# Nanobody edits against Rap1 GTPase-GDP dissociation stimulator 1

## The starting design

The target was Rap1 GTPase-GDP dissociation stimulator 1, possibly a single domain of it, and the binder was a 114-residue nanobody.

Target sequence: MDNLSDTLKKLKITAADRTEGSLEGCLDCLLQALAQNNAETSEKIQGSGILQLFANLLTPQASCTAKVADIIAEVAKNEFMRIPCVDAGLISPLVQLLNSKDQEVLLQTGRALGNICYDSRKYQDIGDTFTTFKEL

Starting nanobody: QVQLVESGGGLVQAGGSLRLSCAASGSISNFLLIGWYRQAPGKQRELVAAIISSGSTFYADSVKGRFTLSRDNAKNTVYLQMNSLKPEDTAVYYCNVLMRGSYWGQGTQVTVSS

Folding the sequences together gives this model.
Amino acid sequence: MDNLSDTLKKLKITAADRTEGSLEGCLDCLLQALAQNNAETSEKIQGSGILQLFANLLTPQASCTAKVADIIAEVAKNEFMRIPCVDAGLISPLVQLLNSKDQEVLLQTGRALGNICYDSRKYQDIGDTFTTFKEL
Amino acid sequence: QVQLVESGGGLVQAGGSLRLSCAASGSISNFLLIGWYRQAPGKQRELVAAIISSGSTFYADSVKGRFTLSRDNAKNTVYLQMNSLKPEDTAVYYCNVLMRGSYWGQGTQVTVSS
Repeated sequence: MDNLSDTLKKLKITAADRTEGSLEGCLDCLLQALAQNNAETSEKIQGSGILQLFANLLTPQASCTAKVADIIAEVAKNEFMRIPCVDAGLISPLVQLLNSKDQEVLLQTGRALGNICYDSRKYQDIGDTFTTFKEL
Repeated sequence: QVQLVESGGGLVQAGGSLRLSCAASGSISNFLLIGWYRQAPGKQRELVAAIISSGSTFYADSVKGRFTLSRDNAKNTVYLQMNSLKPEDTAVYYCNVLMRGSYWGQGTQVTVSS
């Protein structure tokens, strides 16, 4: 039985329903799977379409925000996942979370942004062509 | 352990400019984020500008195009250049370095008169 596939299916349902009661366990399973095999888990996360749903879960008041940011930080350790994270619209909500008073949210948000933006040539190219990340 | 000291605040007319400095004592080479936050009376502290470990910078929408964050690694100092200042920019400005924990300076007052 593939626990990761079941977790991803449950997350898509739970995130669409926006019920927090079911989210925590699913998010913990993703973190464990990323710790065991980041590359395989990251590919399944991308293929599942869940990254776009994470953008909706990155709110300042949600109890799972730090775990979602932690998952994104772990996914973005994989250099091939950094553009997918940008394309999923994760930068804007993560930048907004830098205003959080919650130290764990700040830590995981900083990790996530740092890992997503690690390849500065890619962001340089995007920013030079588009204004999103090169607003200096 | 890191200590941060802000300077460069003051009173300025609307439309004017100020340059804030944040001098760090101790190593900040493993930072996740270095940023400027501000807090106006009766309001929550808010992010103004940040640089993350990749070197990328982010700005609050209210200051984009007017404020510029930069670093001088030789002086271990972070700067915030503030141009086209408005009365609503009046606040205490705080330097922040995020690593395993957060380190904050004591703040520098910026007052923009109409």

Numbering is sequential along each chain and follows no antibody scheme. All structures and binding effects were computed rather than measured, and may be mistaken.

The nanobody sat on a mostly helical surface. In CDR1, Leu32 packed on target Arg111 and Leu33 on target Leu98. CDR2 covered target Val95, Leu113, Cys117, Tyr118 and Leu136, while the nanobody's own Leu98, in CDR3, met target Leu106. Framework residues Tyr37 and Leu47 formed hydrogen bonds to target Leu98 and Asn99, respectively.

Each candidate was made from, and compared with, the baseline, meaning the best design up to that point.

## CDR1 and CDR3 at the target's leucines

L33F was predicted to diminish binding. Nanobody Leu33 had rested on target Leu98, but the phenylalanine candidate could not be placed reliably. The rigid ring may have fitted less well than a branched aliphatic chain.

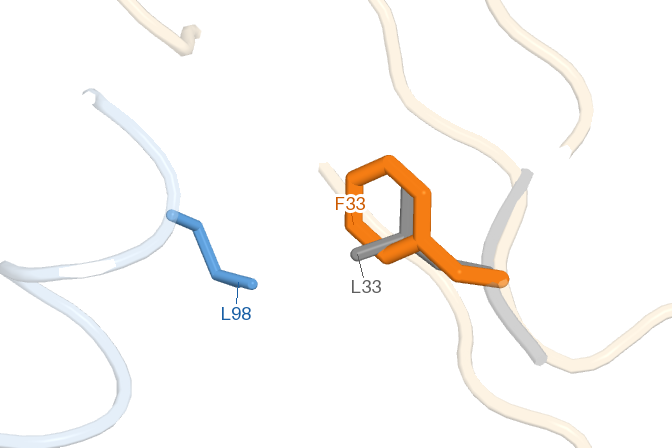
L33F is overlaid on the baseline pose near target Leu98, with the old side chain gray, the new one orange and target residues blue. These views use one predicted model apiece and draw its polar contacts as dashes; a bond that most other predictions lack is treated as absent in the text.

L98P scored below the baseline. Nanobody Leu98 had packed on target Leu106, whereas proline left the binding mode uncertain. Proline has less reach and lacks a backbone NH, so either packing or loop shape could have suffered.

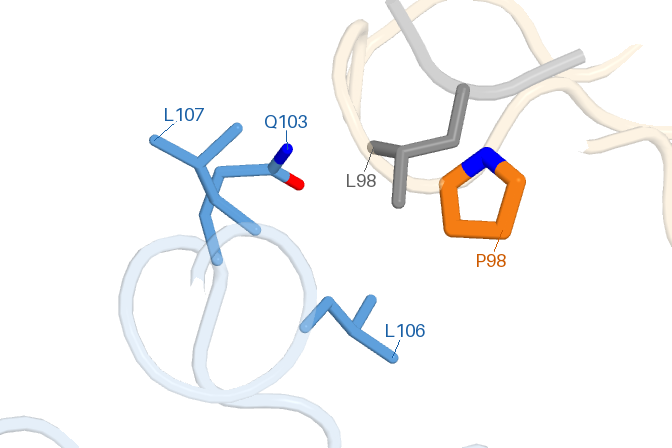
L98P is overlaid on the baseline pose beside target Gln103, Leu106 and Leu107.

L98D was computed to be unfavorable and yielded no dependable complex. Replacing the leucine that faced target Leu106 with a carboxylate probably carried a cost, since charged groups give up water reluctantly in nonpolar surroundings.

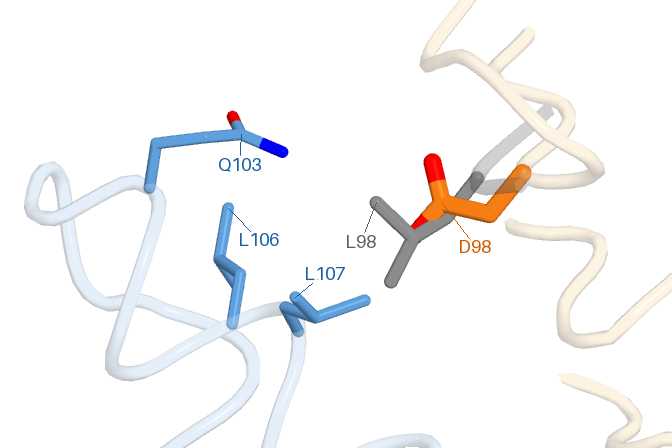
L98D is shown on the baseline pose with target Gln103, Leu106 and Leu107.

## CDR2 around target Cys117, and CDR3

S56I was predicted to boost binding and became the baseline. Serine had touched only target Cys117, while isoleucine also reached Ser120 and Tyr123, plausibly because it offered more nonpolar surface. The nanobody shifted, adding a backbone hydrogen bond between its Ser54 and target Ser120, and packing between its Lys64 and target Asp128.

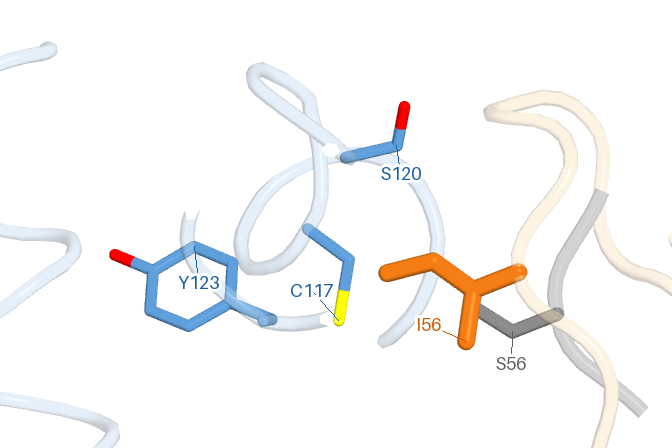
S56I is shown with target Cys117, Ser120 and Tyr123.

I52Q/I56V/S102A scored far below the baseline, with no trustworthy pose. The edits put a polar amide where Ile52 had packed on target Leu113 and Cys117, shortened Ile56, and altered a serine that only grazed target Gln103. Loss of nonpolar CDR2 packing was a possible cause, but the effects could not be separated.

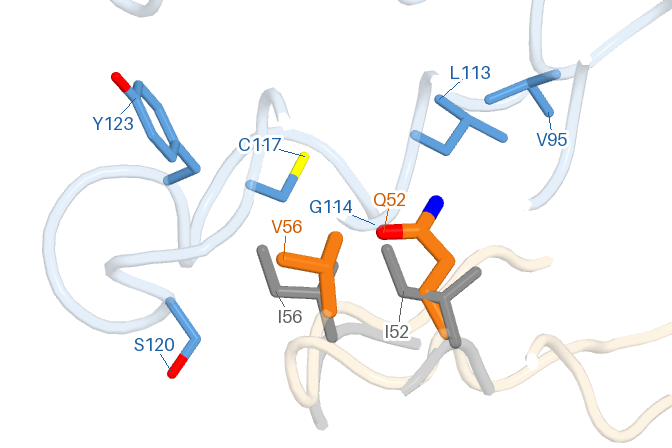
I52Q and I56V are overlaid on the baseline pose near target Leu113, Cys117, Ser120 and Tyr123.

R100L was computed to be strongly unfavorable. Arg100 had made no persistent target contact, and leucine only brushed target Leu107. The pose moved and lost the new contacts with target Ser120 and Asp128. The arginine may have mattered indirectly, but its contacts did not explain the size of the effect.

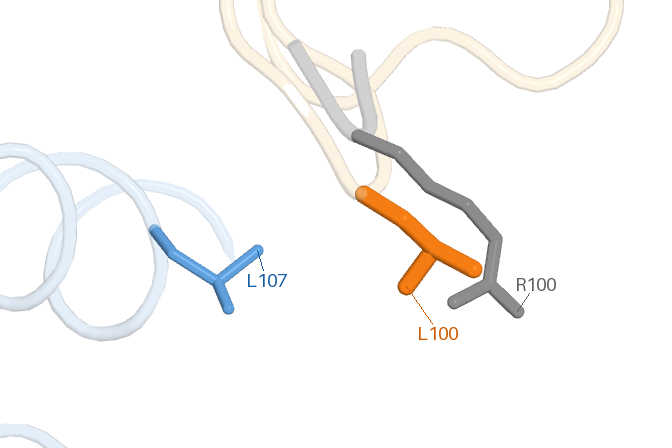
R100L is shown beside target Leu107.

I52K/S54T/T57I was predicted to diminish binding sharply, and its placement was unresolved. Lysine brought a charge to the position facing target Leu113 and Cys117. Threonine added a methyl group where Ser54 had hydrogen-bonded to the backbone of target Cys117 and packed on Tyr118. Thr57 had scarcely met target Gly127. This candidate alone could not identify the costly edit.

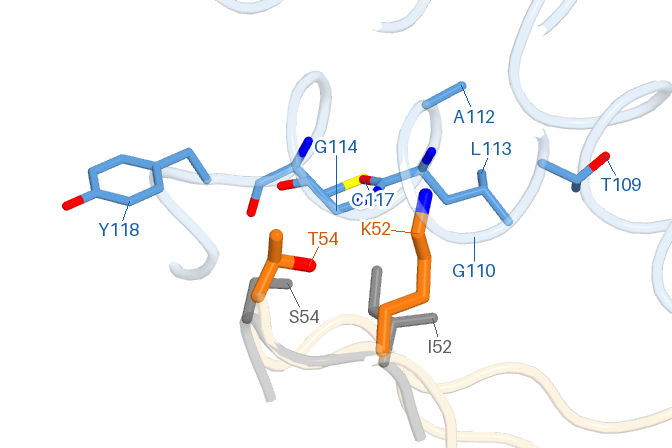
I52K and S54T are laid onto the baseline pose near target Leu113, Gly114, Cys117 and Tyr118.

## Positions 33 and 52 on the nonpolar surface

L33Y scored below the baseline. Tyrosine still packed on target Leu98, as leucine had, but nanobody Lys64 lost target Asp128 and nanobody Leu98 lost target Leu106. The ring apparently fitted at the expense of packing elsewhere.

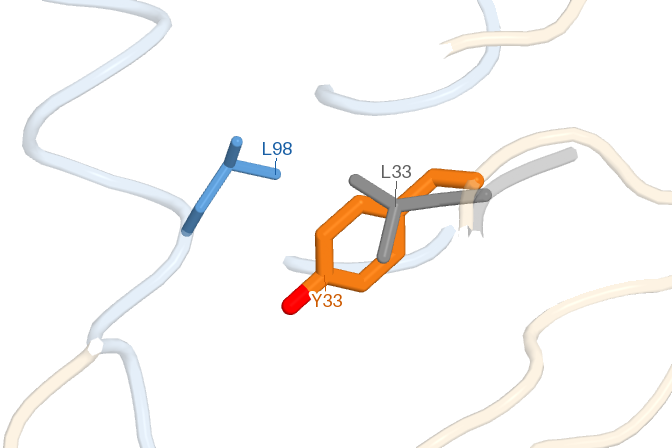
L33Y is shown against target Leu98.

For L33W, the computed effect was strongly unfavorable. Leucine's contact with target Leu98 gave way to an ill-defined complex. All three aromatic replacements had now fallen short, and the largest by the most, suggesting limited room.

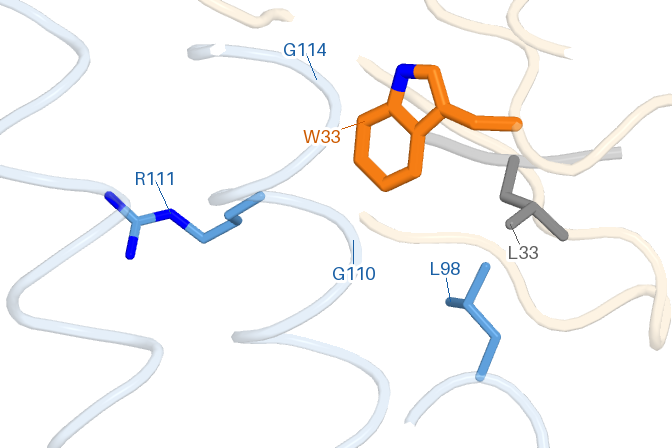
L33W is overlaid on the baseline pose among target Leu98, Gly110, Arg111 and Gly114.

I52Y was predicted to diminish binding greatly, and no reliable pose emerged. Isoleucine had fitted against target Leu113 and Cys117. Like the glutamine and lysine tried earlier in combinations, tyrosine is longer and carries a polar end, either of which may have suited this spot poorly.

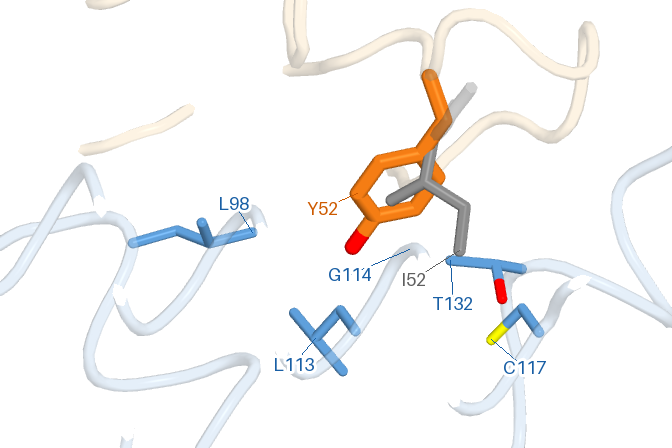
I52Y is laid onto the baseline pose near target Leu98, Leu113, Gly114, Cys117 and Thr132.

## Positions 53 to 57 and neighboring CDR1

T57I scored above the baseline and was carried forward. Threonine had lain marginally against target Gly127, and isoleucine made no lasting target contact. However, neighboring Phe58 gained packing on target Ile91, so the benefit may have been indirect. The result also pointed to I52K, S54T or both as the liability in the earlier candidate containing T57I.

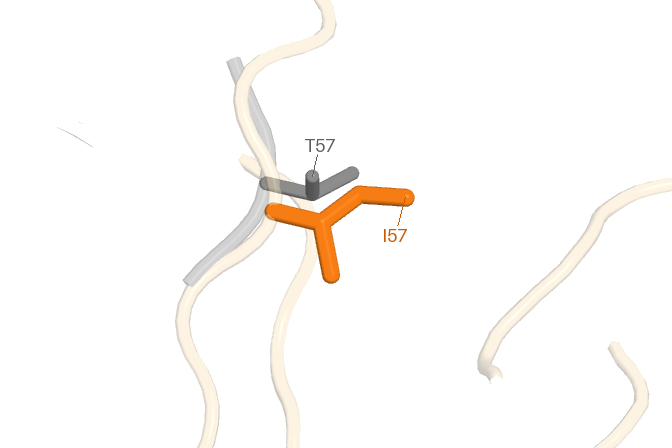
T57I is shown with no target residue close enough to be drawn.

L32M/L33D/S54E was computed to be highly unfavorable and could not be docked with confidence. Leu32 had packed on target Gly110 and Arg111, Leu33 on target Leu98, and Ser54 on target Cys117 and Tyr118. Placing two carboxylates in these packed positions may have been costly, although the individual contributions were unknown.

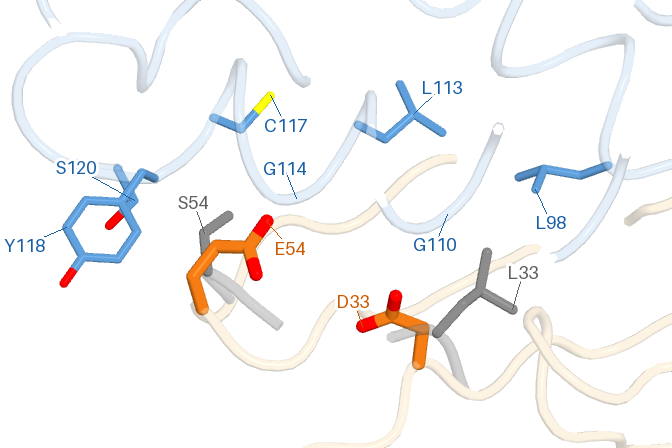
S54E and L33D are overlaid on the baseline pose near target Leu98, Cys117, Tyr118 and Ser120.

S54D alone scored far below the baseline, leaving the pose undetermined. Serine's hydroxyl can donate a hydrogen bond to a backbone carbonyl, probably its role at target Cys117. A charged aspartate cannot, and would also need more space beside target Tyr118.

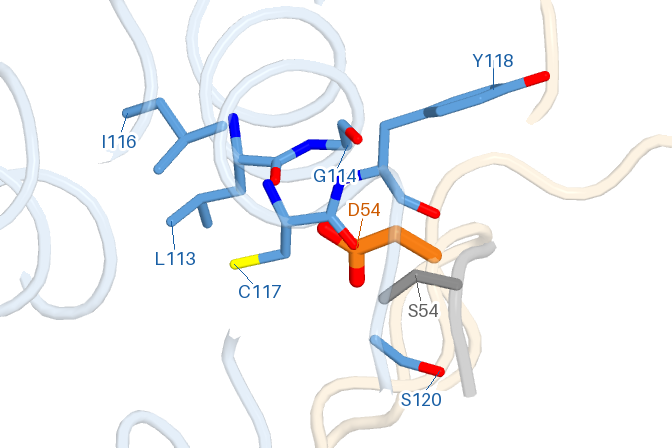
S54D is laid onto the baseline pose beside target Cys117, Tyr118 and Ser120.

S53T was predicted to leave binding about unchanged and was not retained. Serine's faint contact with target Gly114 disappeared, as did packing of Ile52 on target Leu113, Ser54 on target Cys117 and Phe58 on target Ile91. The contacts did not explain why these losses mattered so little.

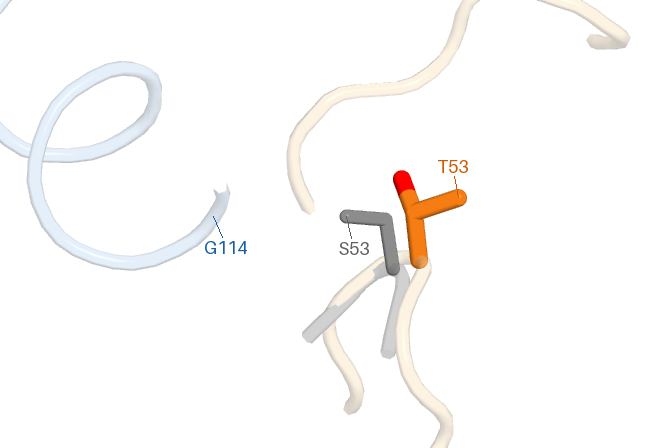
S53T is shown next to target Gly114.

## CDR3 at target Leu106

L98I was computed to be favorable and joined the baseline. Leucine had packed only on target Leu106, whereas isoleucine also met Leu107, Gly110 and Arg111. Unlike proline or aspartate, it kept leucine's size and nonpolar character, and branching nearer the backbone seemed to fit this helix better.

The pose shifted as well. Nanobody Leu32 traded target Gly110 for Gly114, Leu33 gained target Gly110, and Ile52 traded target Leu113 for Phe130. Ser54 lost its hydrogen bond to the backbone of target Cys117.

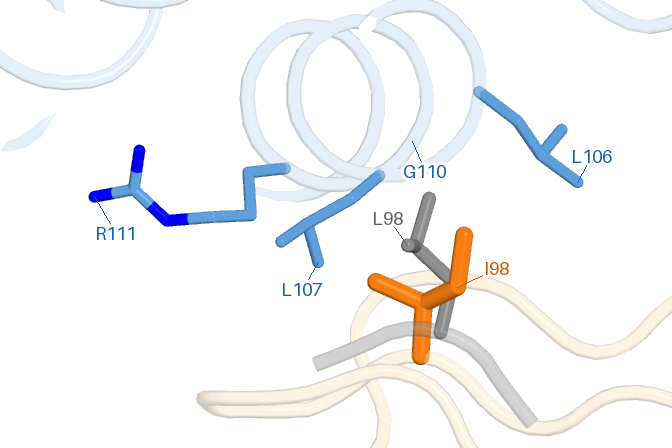
L98I is shown with target Leu106, Leu107, Gly110 and Arg111, with the previous nanobody laid onto the new pose.

## Target Gly114 and the C-terminal segment

L32Y/S53N/F58L was predicted to boost binding, and all three edits were kept. Tyr32 preserved leucine's contacts with target Arg111 and Gly114. Asn53 still packed on target Gly114, but lacked serine's hydrogen bond to that backbone and its contact with Tyr118. Leu58 retained target Val95 and exchanged Leu98 and Phe130 for Phe133.

Elsewhere, Ile52 regained target Leu113, and Ser54 recovered its hydrogen bond to target Cys117. Better seating of CDR2 could account for the gain, but no single edit could be credited.

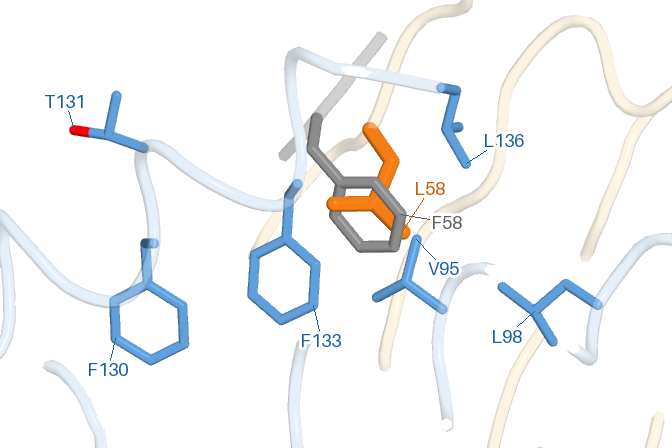
F58L is shown among target Val95, Leu98, Phe130, Thr131, Phe133 and Leu136.

Y59W scored level with the baseline and was not adopted. Tyrosine had made only glancing contact with target Phe133. The tryptophan candidate formed a backbone-to-backbone hydrogen bond with that residue, and its Ile56 gained packing on target Ser120. Such a bond does not involve the ring, and the added contacts brought no clear predicted benefit.

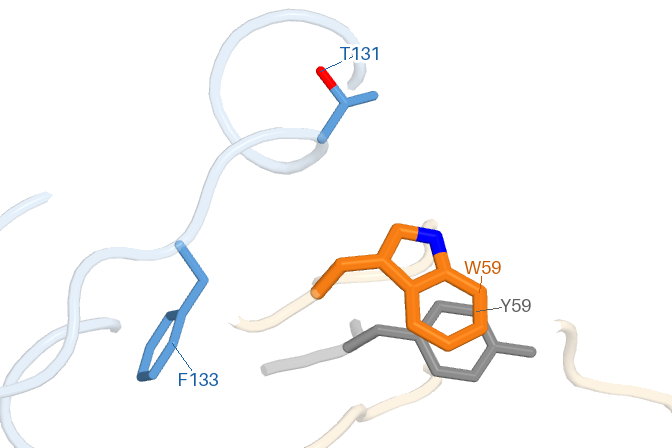
Y59W is shown with target Thr131 and Phe133.

## The final design

The best design carried L32Y/S53N/S56I/T57I/F58L/L98I. It scored far above the starting nanobody, and its interface was predicted with confidence.

Final nanobody: QVQLVESGGGLVQAGGSLRLSCAASGSISNFYLIGWYRQAPGKQRELVAAIINSGIILYADSVKGRFTLSRDNAKNTVYLQMNSLKPEDTAVYYCNVIMRGSYWGQGTQVTVSS

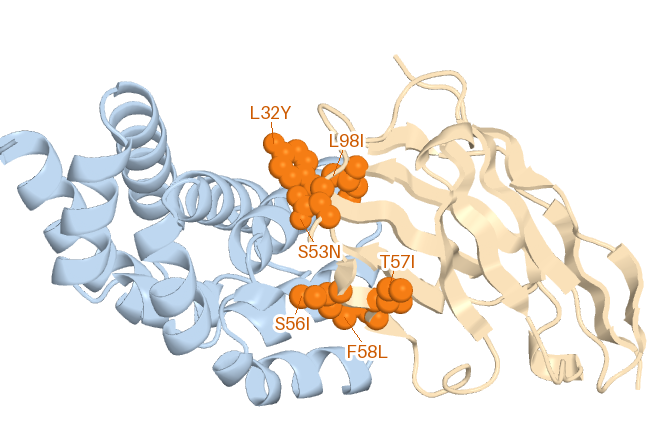
The final complex is shown with the target pale blue, the nanobody pale orange and side chains that differ from the start as orange spheres.

## What the target wants from a binder

The predictions favored branched aliphatic side chains across the core of the interface. In the final model, nanobody Leu33 packed on target Leu98 and Gly110, Ile52 on Leu113 and Cys117, Ile56 on Cys117 and Phe130, and Ile98 on Leu106, Leu107 and Gly110. Isoleucine was also preferred to threonine at position 57, despite making no steady contact.

At position 54 they favored a small hydrogen-bond donor, serine, against the backbone of target Cys117. Tyr32 on target Arg111 and Gly114, Asn53 on Gly114, and Leu58 on Val95 and Phe133 were supported only as a set. The unedited framework completed the interface, with Tyr37 and Leu47 around target Leu98, Gln44 on Lys101, and Trp104 on Gln103 and Leu106.

The predictions argued against aromatic rings at nanobody position 33, tyrosine at 52, aspartate at 54 or 98, proline at 98 and leucine in place of Arg100. Glutamine or lysine at 52, aspartate at 33, and threonine or glutamate at 54 were also suspect, though tested only in combinations.